Substitutions in an antibody Fv against a PqqD family protein

Target, a PqqD family protein from Sphingomonadaceae: MAGSQAIGCTMPLTLGSPVEGASRPSFHASLDGQAAIVELDSGAVFRLAKQATPGEIAEVLQSKREEIEDAATRLAGDGFITHRDGGVEILITALDL

Starting heavy (HC) and light (LC) chains, each numbered sequentially: VH: EVQLVQSGAEVKKPGSSVKVSCKASGYTFNDYIISWVRQAPGQGLEWMGEIFPLLGTAYYAQKFQGRVTITADESTSTAYMELSSLRSEDTAVYYCARLLLDEVPETDYWGQGTLVTVSS VL: NFMLTQPHSVSESPGKTVTISCTRSSGKLPPKEYQWYQQRPGSAPTTVIYRDSKRPSGVPDRFSGSIDSSSNSASLTISGLKTEDEADYYCQSLDRNHLNYVFGGGTKLTVL

Here is the predicted structure of the unmutated complex.
């Protein structure tokens, strides 16, 4: 890619802190410098934190940040993003993990 | 052995509601998502929604938003699907299922189905 | 929303191979993950392929799945057909814009 540098190579995603009070477990993120939200559907939580107690879910998801960031990065690179006021949203499902 | 056993067939009038139960056994109820899928006579499968008892949250297909309520009772290991404002096109077999979402090789499990007939 | 289109029916002789197609209608982005379900008459469906090409426990290896991203399609292939394979087959994928698990219309497989 230097002859191989793809245009999409400038879309890094950096996962930030959890979103407080969200209806779905979510993380703040930066996508190529733009504000983003990474959400987990029920299937994603099942894949990442099955057998956790309700009180353990947040801690277990934090231990899985690398997997969440990798899945969000792949989704963004494939164009599976939703544009909303104030940024973008990426939804991770069981099928993305 | 995992089993999902559903309530019996129902005949309903248009405008009424139906509540179908799905009793789970053979596994830890809270650890798995229960999904609801229906099938009109001679037609294909249609996803209605799901509940993850661990999170206590239910999600619905847009088509059913506002008419369907999916709940779970941990104490009886039973999920419920209630569909309101019934119409003749809601005549279908309603299934609950523990769909295959895990990376580990295993299989899905389905209830036996509940026929709901909506007729005037 | 998108739709998944399957042939209404296919038939083939025992021992032969059949391929059932599943084509996504137009939309913003194609789905990448397809599941396939088998439903014998009078029974609940069961999964025979998940995540494009993986087989659940107990599904024979004569069932295989593939995708073709350039044509927005998936295929279920059943080789060495047996009479017990006679069933309806449904493909399924996720519509992320509405979080809806979309099923194809189904294909009736007859084994003659």
């Amino acid at each position: 890619m230097a002859g191989s540098q793809a245009i999409g190579c400038t879309m890094p995603l950096t996962l930030g802190s959890p979103v407080e009070g969200a209806s779905r477990p979510s993380f703040h993120a930066s996508l190529d410098g733009q504000a983003a939200i990474v959400e987990l559907d029920s299937g994603a939580v099942f894949r990442l934190a099955k057998q956790a107690t309700p009180g353990e879910i947040a801690e277990v998801l934090q231990s899985k940040r690398e997997e969440i960031e990798d899945a969000a990065t792949r989704l963004a690179g494939d164009g599976f993003i939703t544009h909303r006021d104030g940024g973008v949203e990426i939804l991770i499902t069981a099928l993305d993990l | 052995e995992v089993q999902l056993v559903q309530s019996g067939a129902e005949v309903k009038k248009p405008g009424s509601s139906v509540k179908v139960s799905c009793k789970a056994s053979g596994y830890t109820f809270n650890d798995y998502i229960i999904s609801w899928v229906r099938q009109a006579p001679g037609q294909g499968l249609e996803w209605m929604g799901e509940i993850f008892p661990l999170l206590g949250t239910a999600y619905y297909a847009q088509k059913f938003q506002g008419r369907v309520t999916i709940t779970a009772d941990e104490s009886t290991s039973t999920a419920y699907m209630e569909l309101s404002s019934l119409r003749s096109e809601d005549t279908a077999v309603y299934y609950c299922a523990r769909l295959l979402l895990d990376e580990v090789p295993e299989t899905d499990y389905w209830g036996q189905g509940t026929l709901v007939t909506v007729s005037s | 929303n998108f739709m998944l289109t399957q042939p209404h029916s296919v038939s083939e002789s025992p021992g032969k191979t059949v391929t059932i197609s599943c084509t996504r209608s137009s939309g913003k982005l194609p789905p990448k993950e397809y599941q396939w379900y088998q439903q014998r008459p009078g029974s609940a469906p069961t999964t025979v392929i998940y995540r494009d090409s993986k087989r659940p426990s107990g599904v024979p290896d004569r069932f295989s799945g593939s995708i073709d991203s350039s044509s927005n399609s998936a295929s279920l292939t059943i080789s060495g057909l047996k009479t017990e394979d006679e069933a309806d087959y449904y493909c399924q994928s996720l519509d992320r814009n509405h979080l809806n698990y979309v099923f194809g219309g189904g294909t009736k497989l007859t084994v003659l």

All structures and binding effects described here are inferred by computation, not measured.

1. The starting design is the first reference. HC leucine 101 to glycine is paired with LC leucine 29 to phenylalanine. The HC leucine rests against target Phe46 and Ala94, the LC leucine against target Phe80. Computed binding goes down sharply. No reliable complex emerges, perhaps partly because glycine leaves a hydrophobic patch uncovered.

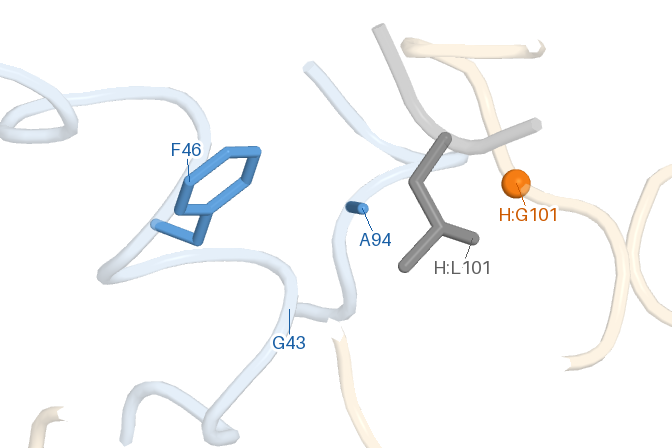
HC leucine 101 to glycine, with the old side chain gray, the new residue orange, and target Gly43, Phe46 and Ala94 blue. Only one of the repeated predictions is pictured each time, with dashes for its possible hydrogen bonds; the text counts only contacts that most of the models share.

2. HC aspartate 31 to phenylalanine accompanies HC phenylalanine 52 to isoleucine. The aspartate touches target Gln51, while the original ring covers target Ser42, Val45 and Phe46. The calculation strongly disfavors the pair. The binder's placement becomes uncertain; isoleucine may be a poor replacement for a broad aromatic face.

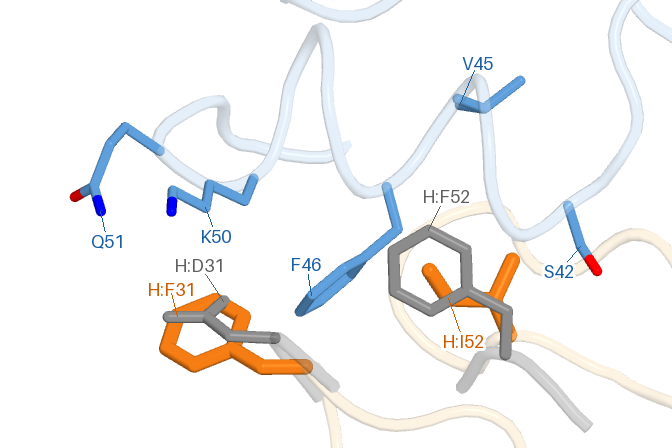
HC aspartate 31 to phenylalanine and phenylalanine 52 to isoleucine, near target Phe46 and Gln51.

3. This trial combines HC phenylalanine 52 to tyrosine, HC leucine 54 to isoleucine and LC arginine 96 to serine. HC Leu54 meets target Thr53, Pro54 and Ile57. LC Arg96 lies against target Phe80, hydrogen-bonds to the Leu91 backbone and forms a salt bridge with Asp96. The variant greatly underperforms in silico. It has no dependable pose, plausibly because serine cannot span the arginine's partners, although the HC substitutions may contribute.

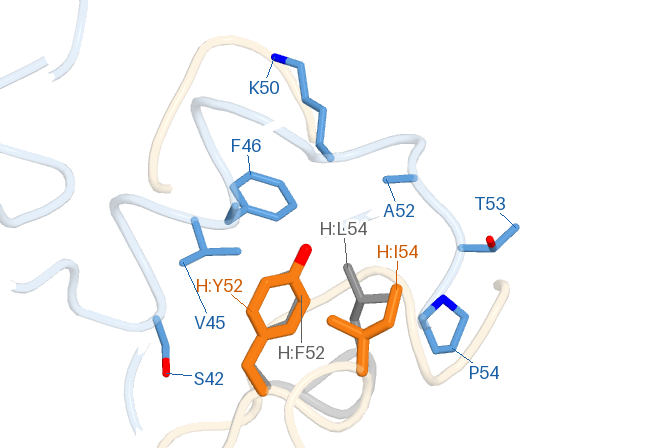
HC phenylalanine 52 to tyrosine and leucine 54 to isoleucine, near target Phe46 and Pro54.

4. The substitutions are HC tyrosine 32 to alanine, HC leucine 55 to arginine and LC glutamine 35 to leucine. The tyrosine contacts target Phe46, the HC leucine meets target Ser42 and Val45, and the glutamine grazes target Leu95. By the model, binding is far less likely. No convincing complex forms; lost aromatic packing or a charge on a largely nonpolar surface could explain this.

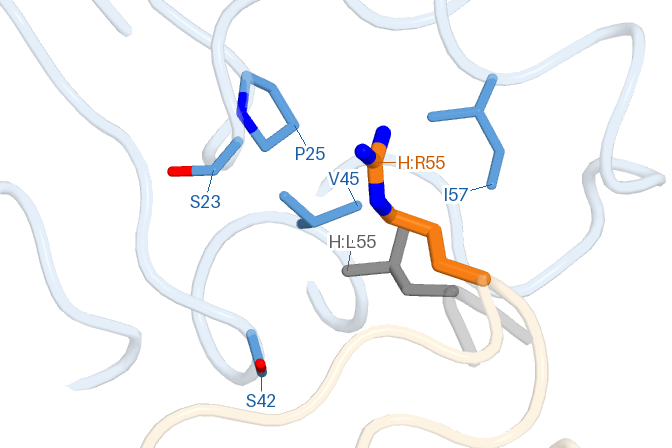
HC leucine 55 to arginine, near target Pro25, Ser42, Val45 and Ile57.

5. HC phenylalanine 52 to serine and LC arginine 96 to glutamate alter the partners of target Phe46 and Asp96, respectively. Together they are predicted to weaken binding severely. The pose is unresolved, but serine offers little packing surface, and glutamate would probably repel the target aspartate.

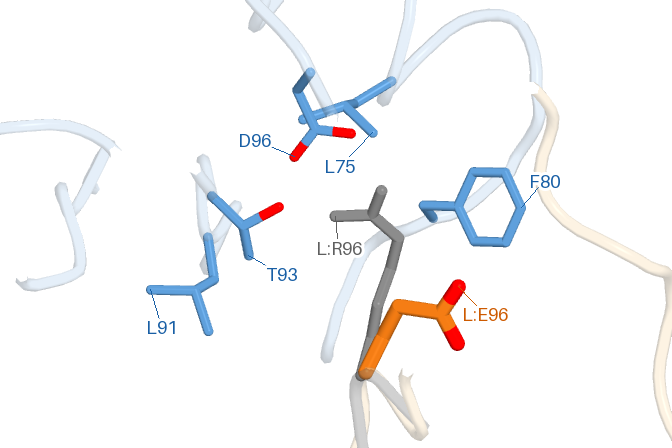
LC arginine 96 to glutamate, overlaid on the earlier pose near target Phe80 and Asp96.

6. HC aspartate 31 to isoleucine and HC phenylalanine 52 to isoleucine revisit the contacts with target Gln51 and Phe46. Computed binding falls steeply. Again the binder cannot be placed reliably, and the ring loss shared with trial 2 is the likeliest cause.

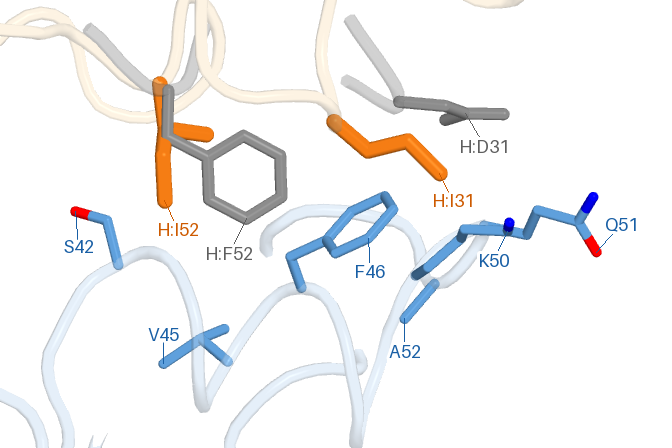
HC aspartate 31 and phenylalanine 52 to isoleucine, overlaid on the earlier pose near target Phe46 and Gln51.

7. HC aspartate 31 to lysine joins LC proline 30 to glycine and LC lysine 32 to tyrosine. The aspartate touches target Gln51; both LC residues meet target Phe80, the proline only faintly. Computed binding goes up, and this variant becomes the reference. HC Lys31 brushes target Phe46, Lys50 and Gln51, LC Gly30 grazes Phe80, and LC Tyr32 skims Leu95, which loses its packing with LC Glu33. These light contacts do not explain the gain.

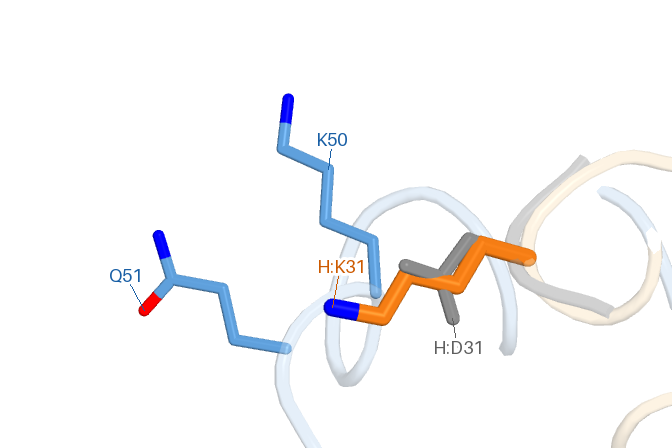
HC aspartate 31 to lysine, near target Lys50 and Gln51.

8. HC proline 105 to aspartate comes with LC leucine 29 to isoleucine. The proline has no consistent target contact, and the leucine now only grazes target Phe80. Computed binding is essentially unchanged, so neither is kept. HC Asp105 just reaches target Phe46 and Lys50, and LC Ile29 skims Phe80, probably too lightly to matter.

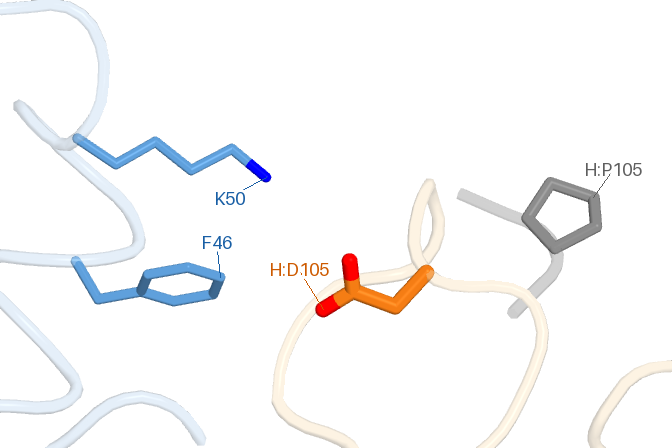
HC proline 105 to aspartate near target Phe46 and Lys50, with the old binder overlaid on the new pose.

9. HC lysine 31 to valine and LC glycine 30 to leucine replace residues in faint contact with target Gln51 and Phe80, respectively. The pair is heavily disfavored by the calculation. LC Leu30 settles against target Asp78 and Phe80, but LC Glu33 nears the like-charged target Asp96, and HC Asp102 loses target Phe46. These wider shifts may outweigh the added packing.

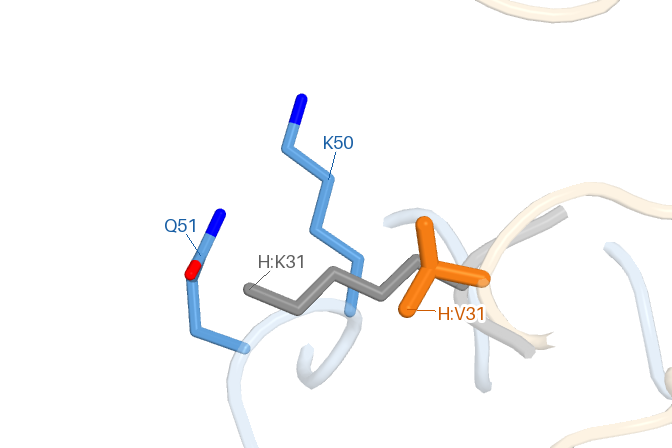
HC lysine 31 to valine, near target Lys50 and Gln51.

10. LC leucine 29 to isoleucine returns, with LC leucine 99 to alanine. The first leucine skims target Phe80; the second presses against target Asp41 and Leu91. The variant outperforms in silico and becomes the reference. LC Ala99 only brushes target Arg24 and Leu91, while LC Asn97 gains a backbone hydrogen bond to target Arg84. Since the isoleucine brought no evident benefit in trial 8, the smaller alanine may be helping its loop settle.

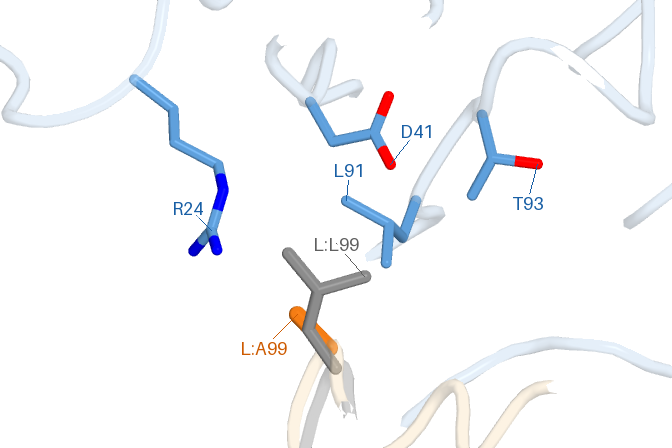
LC leucine 99 to alanine, near target Arg24, Asp41 and Leu91.

11. LC alanine 99 to aspartate is combined with LC tyrosine 101 to isoleucine. The alanine lightly touches target Arg24 and Leu91, the tyrosine target Asp41. Computed binding goes down. LC Asp99 forms a salt bridge with target Arg24 but also approaches target Asp41, so repulsion may exceed the new attraction.

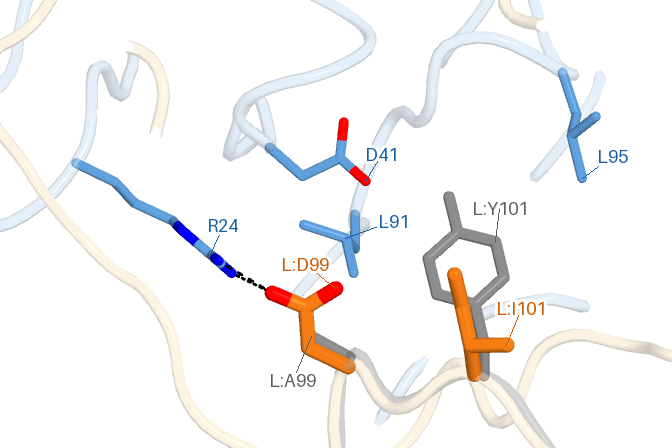
LC alanine 99 to aspartate and tyrosine 101 to isoleucine, near target Arg24 and Asp41.

12. HC phenylalanine 52 to proline and LC arginine 96 to tryptophan change the residues lying on target Phe46 and Phe80, respectively. The model makes this variant much less likely to bind. It yields no trustworthy pose: proline may distort its loop, and tryptophan cannot preserve the salt bridge.

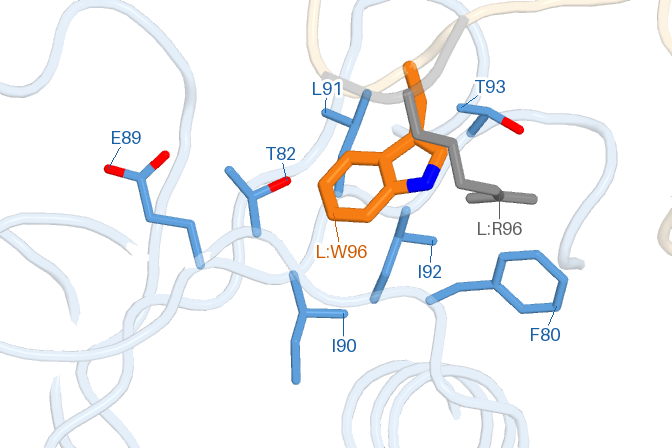
LC arginine 96 to tryptophan, overlaid on the earlier pose near target Phe80 and Leu91.

13. LC glutamine 35 to leucine and LC tyrosine 101 to lysine replace residues that graze target Leu95 and Asp41, respectively. The pair is predicted to strengthen binding, and both enter the reference. Neither new residue contacts the target steadily, but HC Glu50 gains a hydrogen bond to target Ser42, and LC Arg51 releases target Ala94 and Leu95. The benefit appears indirect and cannot be assigned to either substitution.

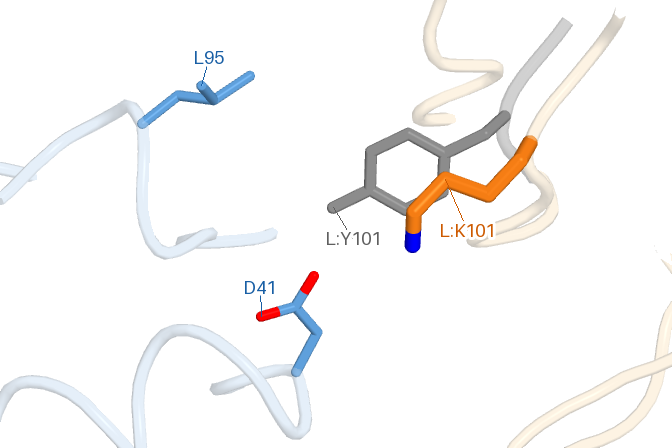
LC tyrosine 101 to lysine, near target Asp41 and Leu95.

14. Three HC substitutions come together: lysine 31 to phenylalanine, isoleucine 33 to glutamine and leucine 101 to aspartate. The lysine now hydrogen-bonds to the target backbone at Lys50 and Ala52, the isoleucine meets target Ser42, and the leucine covers target Phe46. Computed binding drops greatly. HC Gln33 hydrogen-bonds to Ser42 as HC Glu50 lets go, and HC Phe31 reaches Phe46, but HC Asp101 merely grazes target Ala94. Losing the lysine's bonds and the leucine's packing probably dominates.

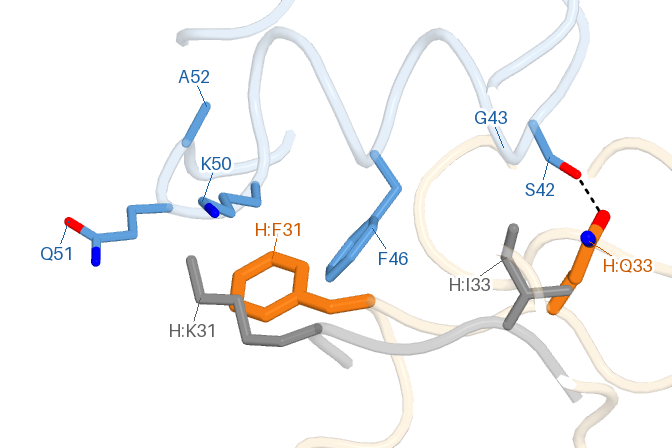
HC lysine 31 to phenylalanine and isoleucine 33 to glutamine, near target Ser42, Phe46 and Lys50.

15. HC phenylalanine 52 to tyrosine accompanies LC alanine 99 to valine. The ring sits on target Val45 and Phe46, and the alanine brushes target Arg24 and Leu91. This variant underperforms in silico. Tyrosine keeps the ring's contacts and adds target Ser42, while valine packs more fully than alanine. The contacts do not explain the decline, though crowding is possible.

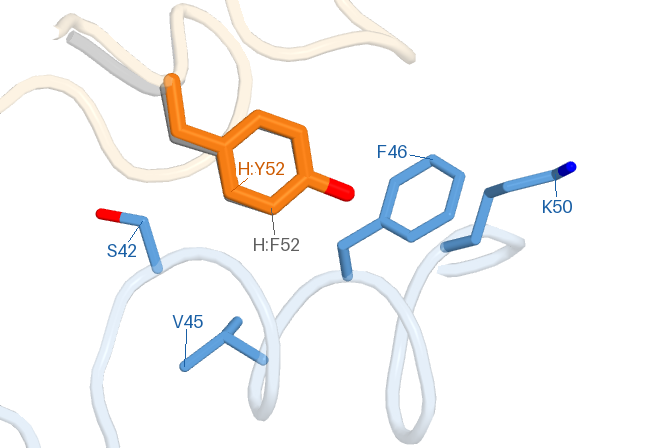
HC phenylalanine 52 to tyrosine, near target Ser42, Val45 and Phe46.

16. LC proline 31 to phenylalanine is paired with LC arginine 51 to valine. The proline rests on target Phe80, and the arginine lies near the like-charged target Arg47. The calculation disfavors the pair. LC Phe31 finds no steady contact, and LC Val51 skims target Leu95. Lost proline packing may cost more than relieving the repulsion returns.

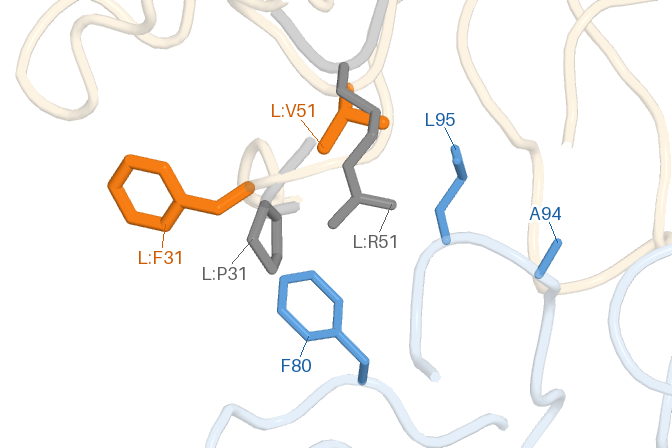
LC proline 31 to phenylalanine and arginine 51 to valine, near target Phe80 and Leu95.

17. HC leucine 54 to isoleucine joins LC leucine 94 to threonine. The HC leucine contacts target Thr53, Pro54 and Ile57, the LC leucine target Thr93. Binding is predicted to weaken. HC Ile54 and Leu55 both lose Ile57, LC Thr94 hardly reaches Thr93, and HC Lys31 loses its bonds to the target backbone. Leucine's shape may fit better than the beta-branched replacements.

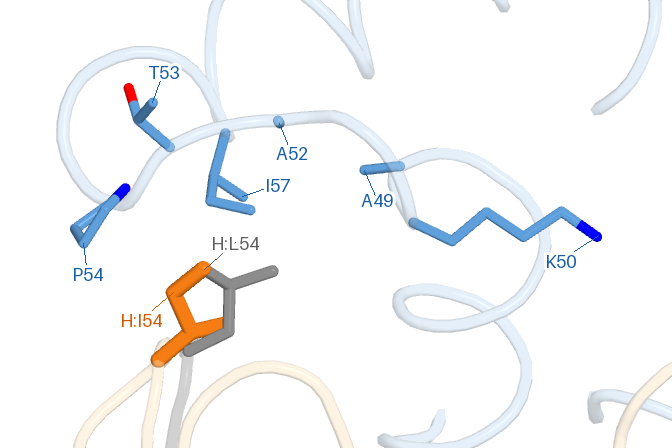
HC leucine 54 to isoleucine, near target Thr53, Pro54 and Ile57.

18. HC glutamate 50 to tyrosine comes with LC arginine 51 to lysine. The glutamate hydrogen-bonds to target Ser42, and the arginine neighbors target Arg47. Computed binding goes down by a wide margin. HC Tyr50 touches Ser42 without that bond, and LC Lys51 meets target Leu95 but retains the repulsion. The lost bond and added bulk are plausible causes.

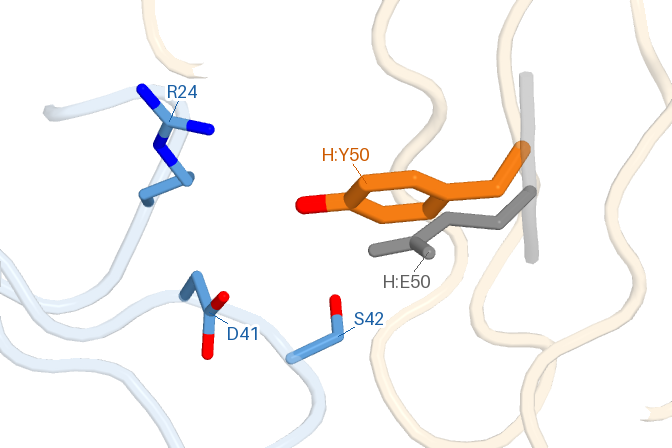
HC glutamate 50 to tyrosine, near target Arg24, Asp41 and Ser42.

The best design is the reference from trial 13, which far outperforms the start in silico. It carries HC Lys31 and LC Ile29, Gly30, Tyr32, Leu35, Ala99 and Lys101.

Final sequence: VH: EVQLVQSGAEVKKPGSSVKVSCKASGYTFNKYIISWVRQAPGQGLEWMGEIFPLLGTAYYAQKFQGRVTITADESTSTAYMELSSLRSEDTAVYYCARLLLDEVPETDYWGQGTLVTVSS VL: NFMLTQPHSVSESPGKTVTISCTRSSGKIGPYEYLWYQQRPGSAPTTVIYRDSKRPSGVPDRFSGSIDSSSNSASLTISGLKTEDEADYYCQSLDRNHANKVFGGGTKLTVL

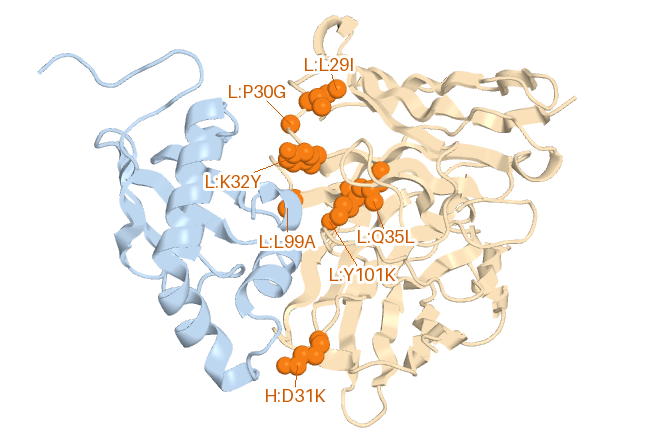
The final complex, with the target pale blue, the binder pale orange and substituted side chains as orange spheres.

The predictions favor nonpolar cover for target Phe46 from HC Tyr32, Phe52 and Leu101, with leucines at HC 54 and 55 against target Ile57 and at LC 94 against target Thr93. Target Phe80 is held by LC Lys28, Pro31 and Arg96, the last also pairing with target Asp96. Favored polar links join HC Lys31 and LC Asn97 to the target's Lys50–Ala52 and Thr82–Arg84 stretches, HC Glu50 to target Ser42, and HC Glu103 to target Arg47. A small, neutral residue appears to suit LC 99.

The calculations disfavor variants that replace HC Phe52 or LC Arg96, strip the hydrophobic side chain from HC 101, or put an acid at LC 99 near target Asp41. Extra contact alone does not assure better computed binding. Because every trial combines substitutions, each single-position preference remains an inference.